# Reading an antibody interface against a NifU-like protein

The target is a NifU-like protein from Actinomycetes, possibly a single domain of a longer chain. The binding site is mostly helical, with loop residues and the amino terminus also contributing. The binder is an antibody Fv with a heavy and a light chain, each numbered sequentially from its first residue.

Target sequence: MTEPEKIEQFRRTLAQDGYHLAVAESPGSVVVTITADPESCNDCLAPKAVLRGMLAPALGVPPEDIELRYPGEAGEDTEGKNT

Starting design: VH: QVQLQESGPGLVKPSETLSLTCTVSGGSINLGIYLWGWIRQPPGKGLEWIGSIRYDGTTYYNPSLKSRVTISVDTSKNQFSLKMNSMTAADTAVYYCARQAYDLDEDGDDLLPSAADYWGQGTLVTVSS VL: QSALTQPPSVSGAPGQRVAISCTGSSANIGGGRKVHWYQQLPRTAPKLLIYGNSNRLSGVPDRFSGSQSGTSASLVITGLQPEDEADYFCQSWDSSLRAAVFGTGTKVTVL

Backbone model:
Amino acid sequence: MTEPEKIEQFRRTLAQDGYHLAVAESPGSVVVTITADPESCNDCLAPKAVLRGMLAPALGVPPEDIELRYPGEAGEDTEGKNT
Amino acid sequence: QVQLQESGPGLVKPSETLSLTCTVSGGSINLGIYLWGWIRQPPGKGLEWIGSIRYDGTTYYNPSLKSRVTISVDTSKNQFSLKMNSMTAADTAVYYCARQAYDLDEDGDDLLPSAADYWGQGTLVTVSS
Amino acid sequence: QSALTQPPSVSGAPGQRVAISCTGSSANIGGGRKVHWYQQLPRTAPKLLIYGNSNRLSGVPDRFSGSQSGTSASLVITGLQPEDEADYFCQSWDSSLRAAVFGTGTKVTVL
Repeated sequence: MTEPEKIEQFRRTLAQDGYHLAVAESPGSVVVTITADPESCNDCLAPKAVLRGMLAPALGVPPEDIELRYPGEAGEDTEGKNT
Repeated sequence: QVQLQESGPGLVKPSETLSLTCTVSGGSINLGIYLWGWIRQPPGKGLEWIGSIRYDGTTYYNPSLKSRVTISVDTSKNQFSLKMNSMTAADTAVYYCARQAYDLDEDGDDLLPSAADYWGQGTLVTVSS
Repeated sequence: QSALTQPPSVSGAPGQRVAISCTGSSANIGGGRKVHWYQQLPRTAPKLLIYGNSNRLSGVPDRFSGSQSGTSASLVITGLQPEDEADYFCQSWDSSLRAAVFGTGTKVTVL
């Protein structure tokens, strides 16, 4: 299985678990954002170090080059300044 | 927080079958991104991976133990279990259940059980005649 | 004959540096398989410290670091503290055994 096929396998697995993987690539870094369905378990994702380690071979980068964003970190209080 | 707890008898007679259950709380066993594993440690010695199971029933066994090990999962109870036949004194150990990450093999067709990020407290199983 | 071999013990005074080797083969570490490290305090379950050679889990002090080279890996503890006295195990996948394998274990003693 090629690297693109491996990342799609992880994407499909996470989607079945109620989590949605979004990957944004740039030179020398990768941002991986995970969003959750409303009913998903907030504490069921692995520690970030573990998930970065699982994804790194599939993304073709070292784990330290992955910025991993978990549900709730990305979102509720955006740069829109809702005061 | 995910918690794992082993339950089962602490004493098994030689040649009999060990039966252990791991109960998962604070999270769901029904997640494809994890494997659920059994690892043992003889007193004063190192760790041995026994096997792992995915929520859908797919199993991965240490080939050195495979002939006498059965791992099963009951997602409705948030539990997974170990049966090990033909117990001997060499099987006396602390038995841990654990949640494991995995890697994909080079072909992507199989899962390679990897690090365990959550462990049960362990249960001592003594095989005594 | 273990697939991953560690020294049985290492020791250091508080504040010193200790290193724990994990020696494997081409069937495991030398074949590109990642190495994970665990700390086991007396009468407790192992605790994952480092995933994938060098990635510390959250809450693990930065005085713990891991590395891999060739067929071996190393866990280094700098600024050794009394609470670091424990057993330490490496883990990897072994393609010949078709199994996750753990190292023989190292007792760290703080003098």

At the outset, the heavy chain lies against the target's Phe10, Leu14 and Met54, its Asp17, and its loop from Cys44 to Pro47. The light chain covers target Ala49, Val50, Gly53 and Pro63.

Every structure and binding outcome here is computed, and none has been measured. Each variant is built from the incumbent, the best design so far, and judged against it.

## 1. Heavy Leu104Thr

Would heavy Leu104Thr make predicted binding better or worse?

Result: Worse, and the starting design stays.

Heavy Leu104, in CDR-H3, rests against target Lys6, Gln9 and Phe10. Threonine is shorter and more polar, so it may cover this patch poorly. The variant cannot be placed reliably on the target, so that explanation is an inference from the old contacts.

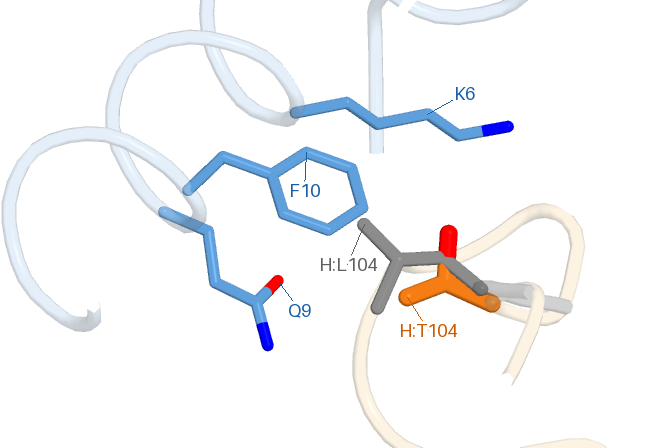
Heavy Leu104Thr, laid onto the earlier design's pose beside target Lys6, Gln9 and Phe10, with the old side chain gray, the new one orange and target residues blue. Here and below, any dashes link polar atoms that lie close in one sampled model; the text counts only contacts that most of the models share.

## 2. Heavy Tyr34Phe

How does heavy Tyr34Phe compare with the incumbent?

Result: It probably outperforms it, and the substitution is carried forward.

Heavy Tyr34, in CDR-H1, contacts target Cys44, Leu45 and Ala46 and hydrogen-bonds to the backbone of Cys44 and Ala46. Phenylalanine lacks the hydroxyl and keeps only the packing against Leu45 and Ala46. The hydrogen bonds appear dispensable, although the contacts alone do not explain the gain.

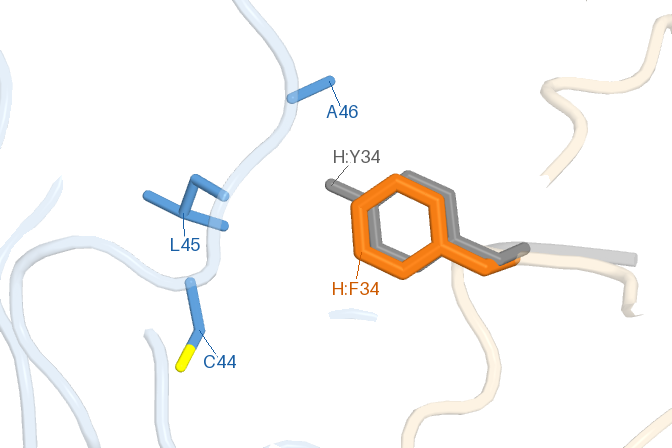
Heavy Tyr34Phe beside target Cys44, Leu45 and Ala46.

## 3. Heavy Ala101Thr

In predicted binding, is heavy Ala101Thr an improvement or a regression?

Result: A large regression, so alanine stays.

Heavy Ala101, in CDR-H3, sits against target Met54. With threonine, no dependable pose emerges. Plausibly the fit is too close for a branched side chain, or the nonpolar neighbor leaves its hydroxyl without a partner.

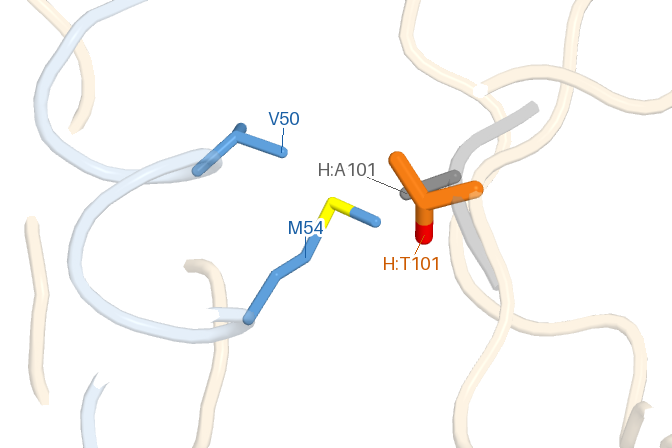
Heavy Ala101Thr beside target Val50 and Met54.

## 4. Light Asn55Leu

Would light Asn55Leu make the binder better?

Result: Probably, yes, and by a wide margin. This variant becomes the incumbent.

Light Asn55, in CDR-L2, contacts target Pro63. Leucine keeps that contact and also reaches Ala49. Neither target side chain can hydrogen-bond with an amide, so a similarly sized hydrocarbon likely suits this spot better.

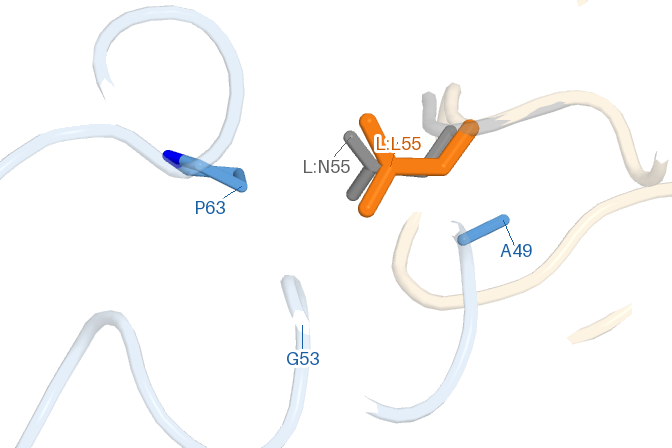
Light Asn55Leu beside target Ala49, Gly53 and Pro63.

## 5. Light Lys34Gln + light Tyr51Met

Would light Lys34Gln + light Tyr51Met strengthen or weaken modelled binding?

Result: Strengthen it, and both substitutions are kept.

In CDR-L1, light Gln34 preserves the hydrogen bond that lysine makes to the backbone of target Gly53. In the framework, light Met51 retains tyrosine's contacts with Val50 and Gly53 and adds Ala49, perhaps because a flexible chain follows the helix more closely.

Elsewhere, heavy Tyr102 gains target Phe10, light Ser54 hydrogen-bonds to Glu64, and light Leu55 also meets Glu64. Heavy Asp117 and light Leu57 both lose target Pro47. The credit belongs to the pair, since neither substitution is tested alone.

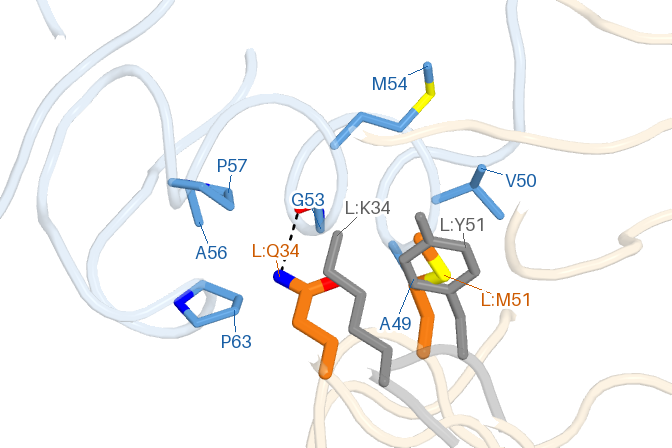
Light Lys34Gln + light Tyr51Met beside target Ala49, Val50, Gly53, Met54, Ala56, Pro57 and Pro63.

## 6. Heavy Gly108Arg

How does heavy Gly108Arg fare against the incumbent?

Result: It probably matches it, and glycine is retained.

Heavy Gly108, in CDR-H3, only grazes target Met1 and Gln9, and arginine only grazes Met1. Nearby, heavy Glu106 gains a salt bridge to target Lys6. That brings no clear benefit, perhaps because water competes well for charges at the edge of an interface.

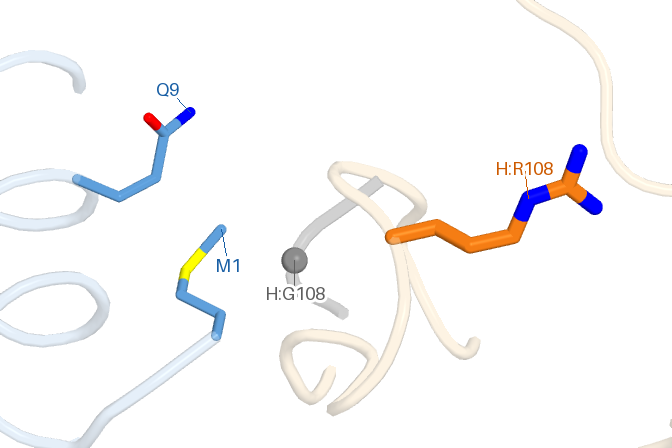
Heavy Gly108Arg beside target Met1 and Gln9.

## 7. Heavy Asp107Val

Is heavy Asp107Val a predicted step forward or back?

Result: Neither; it performs on par and is not adopted.

In the incumbent, heavy Asp107 of CDR-H3 merely brushes target Met1. Valine forms a backbone-to-backbone hydrogen bond with it. Such a bond needs no particular side chain, and a chain terminus is often mobile, which may limit its value.

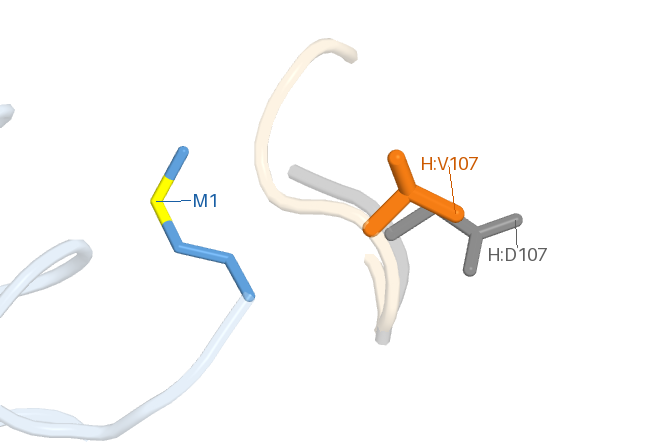
Heavy Asp107Val beside target Met1.

## 8. Heavy Asp107Ser + light Gly52Arg

Would heavy Asp107Ser + light Gly52Arg improve the binder?

Result: Probably not; it looks far worse, and both are dropped.

Heavy Asp107 has slight contact with target Met1, as does light Gly52, in CDR-L2, with Pro63. The variant yields no trustworthy complex. Because heavy position 107 tolerates valine, suspicion falls on the arginine, which could crowd the target or distort a loop that needs glycine. The pairing leaves this unproven.

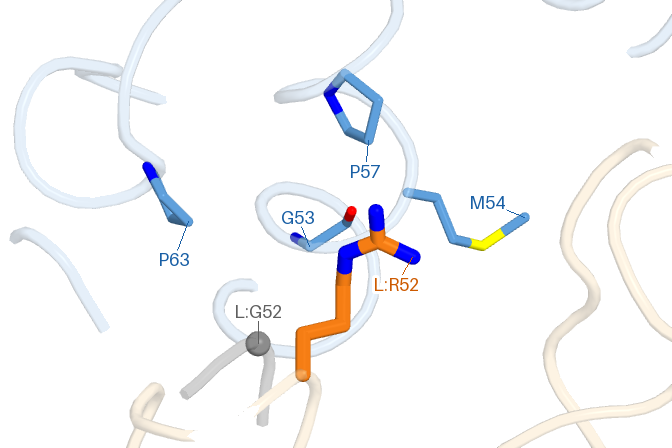
Light Gly52Arg beside target Gly53, Met54, Pro57 and Pro63.

## 9. Heavy Arg54Tyr

Would heavy Arg54Tyr leave expected binding better or worse?

Result: Neither better nor worse, so arginine stays.

At this CDR-H2 position, both side chains just skim target Thr13. Heavy Ile33 loses its own contact with Thr13, at no evident cost. Trading a charge for a ring seems to matter little this far toward the rim.

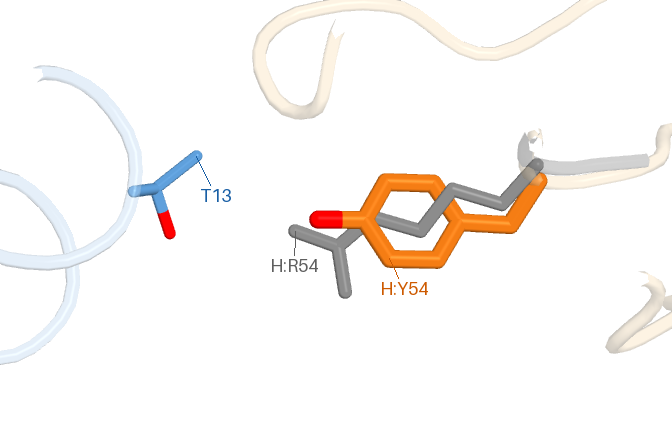
Heavy Arg54Tyr beside target Thr13.

## 10. Heavy Leu104Lys

Where does heavy Leu104Lys stand relative to the incumbent?

Result: It probably underperforms it and is set aside.

Lysine keeps leucine's contact with target Phe10 but loses Lys6 and Gln9. Its positive charge may be unwelcome near target Lys6. Together with the threonine result, this suggests that the patch prefers a substantial nonpolar side chain.

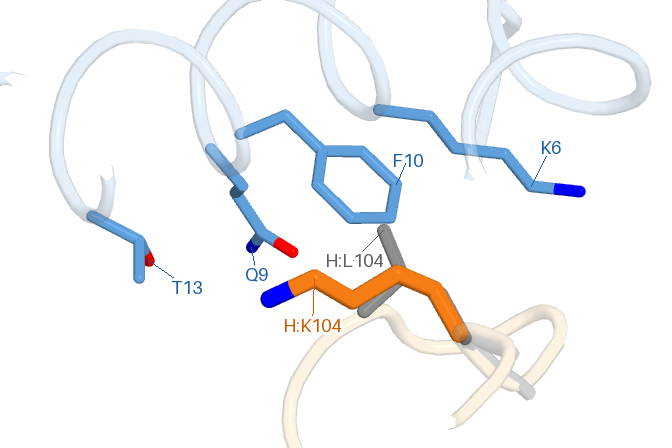
Heavy Leu104Lys beside target Lys6, Gln9, Phe10 and Thr13.

## 11. Heavy Asp107Tyr

Does heavy Asp107Tyr count as a gain or a loss in modelled binding?

Result: Neither; it is level with the incumbent, which stays.

Aspartate's faint contact with target Met1 gives way to no persistent contact at all. Acidic, branched and aromatic side chains perform alike here, so this one probably contributes little to the interface.

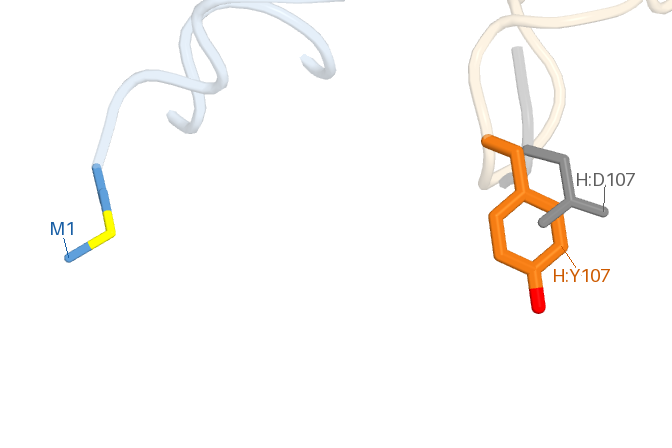
Heavy Asp107Tyr beside target Met1.

## 12. Heavy Leu104Ile

Would heavy Leu104Ile make a better binder?

Result: Probably not; it looks unchanged, and leucine remains.

Isoleucine preserves the packing against target Lys6, Gln9 and Phe10 and adds a backbone hydrogen bond to Lys6. It branches near the backbone as threonine does, so branching is unlikely to be threonine's problem. Nonpolar bulk best accounts for all the results at this position.

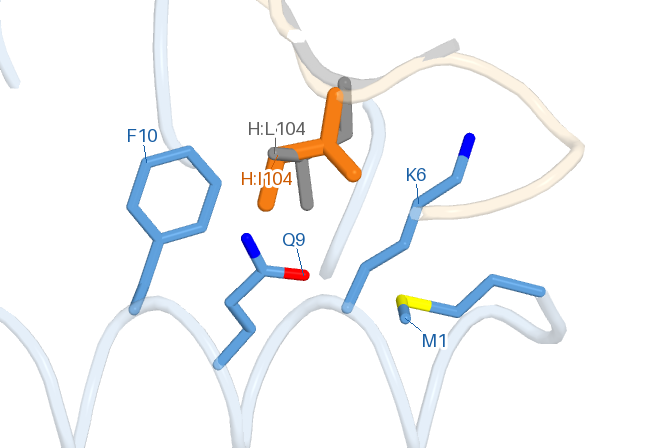
Heavy Leu104Ile beside target Met1, Lys6, Gln9 and Phe10.

## 13. Heavy Phe34His

Would heavy Phe34His help or hurt predicted binding?

Result: Neither, so phenylalanine is kept.

In the incumbent, heavy Phe34 rests only against target Ala46. Histidine keeps this contact and restores a hydrogen bond to the Cys44 backbone. Heavy Leu31 also regains target Cys44, and heavy Asp117 regains Pro47.

These additions bring no net advantage. A polar ring is evidently acceptable, so tyrosine's poorer showing may reflect its extra length more than its polarity.

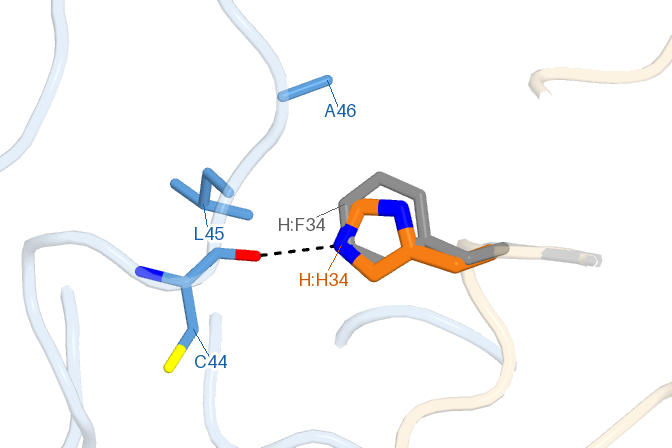
Heavy Phe34His beside target Cys44, Leu45 and Ala46.

## 14. Heavy Ile33Phe + heavy Arg54Asn

How does heavy Ile33Phe + heavy Arg54Asn measure up to the incumbent?

Result: It probably falls short, and neither substitution is kept.

Heavy Ile33, in CDR-H1, nestles among target Phe10, Thr13, Leu14 and Met54, with a backbone hydrogen bond to Asp17. Phenylalanine keeps all of these and adds Leu51, while heavy Asn54 loses arginine's marginal contact with Thr13.

The ring may overfill the space despite touching more of the target. Heavy position 54 tolerates tyrosine, but that does not clear asparagine of blame.

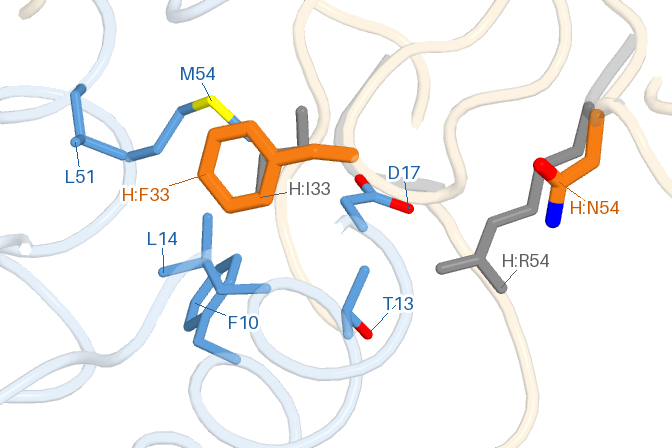
Heavy Ile33Phe + heavy Arg54Asn beside target Phe10, Thr13, Leu14, Asp17, Leu51 and Met54.

## 15. Heavy Arg54Gln + heavy Tyr102Pro

In predicted binding, is heavy Arg54Gln + heavy Tyr102Pro an advance or a setback?

Result: A large setback, and the incumbent holds.

Heavy Gln54 makes no lasting target contact, where arginine brushes Thr13. In CDR-H3, heavy Tyr102 spans target Phe10 and Met54, whereas proline reaches only Met54. Losing the ring and constraining the loop backbone is the likelier cause, though the two substitutions are not separated.

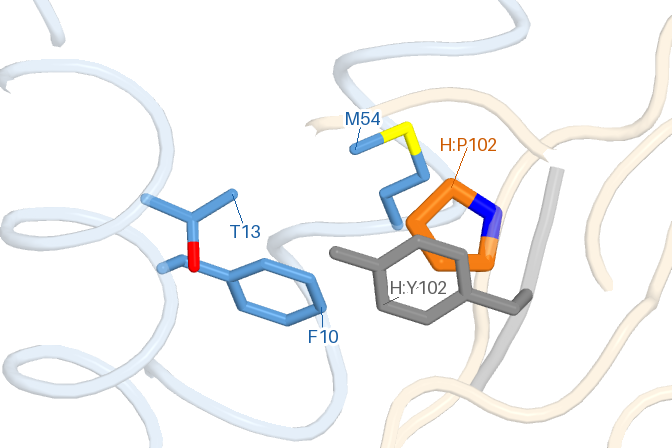
Heavy Tyr102Pro beside target Phe10, Thr13 and Met54.

## The best design

The best design is variant 5, carrying heavy Tyr34Phe + light Lys34Gln + light Tyr51Met + light Asn55Leu. It is predicted to bind far better than the starting design, and its interface is modelled with confidence.

Final design: VH: QVQLQESGPGLVKPSETLSLTCTVSGGSINLGIFLWGWIRQPPGKGLEWIGSIRYDGTTYYNPSLKSRVTISVDTSKNQFSLKMNSMTAADTAVYYCARQAYDLDEDGDDLLPSAADYWGQGTLVTVSS VL: QSALTQPPSVSGAPGQRVAISCTGSSANIGGGRQVHWYQQLPRTAPKLLIMGNSLRLSGVPDRFSGSQSGTSASLVITGLQPEDEADYFCQSWDSSLRAAVFGTGTKVTVL

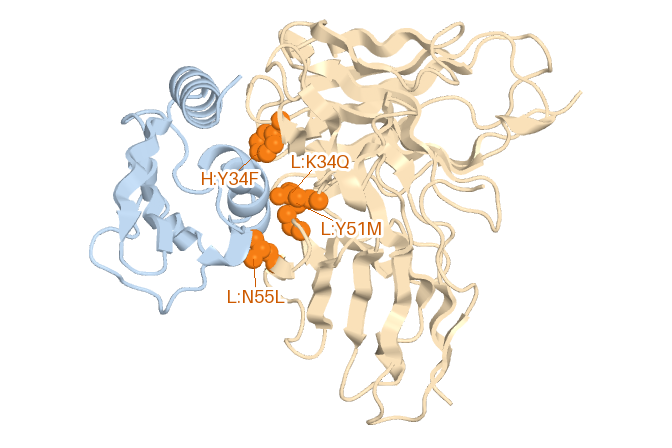
The whole final complex, with the target pale blue, the binder pale orange and the side chains that differ from the start as orange spheres.

## What this target wants

The predictions favor well-fitted nonpolar side chains on both chains. Around target Phe10 and Met54, that means isoleucine at heavy 33, a small alanine at heavy 101, tyrosine at heavy 102, and leucine or isoleucine at heavy 104. Heavy 34 does best with phenylalanine or histidine against target Ala46.

On the light chain, the clearest preference is for leucine at 55, between target Ala49 and Pro63. Light Met51 and Gln34 are favored as a pair along the helix bearing Gly53. The best model also holds target Asp17 through the backbone of heavy Gly32 and Ile33, and Glu64 through light Ser54.

The predictions argue against threonine at heavy 101 and against threonine or lysine at heavy 104. Light Arg52, heavy Phe33 and heavy Pro102 are suspect, though each appears only with a second substitution. Single substitutions at heavy 54, 107 and 108 offer no computed gain, and an added hydrogen bond or salt bridge is not in itself a sign of better predicted binding.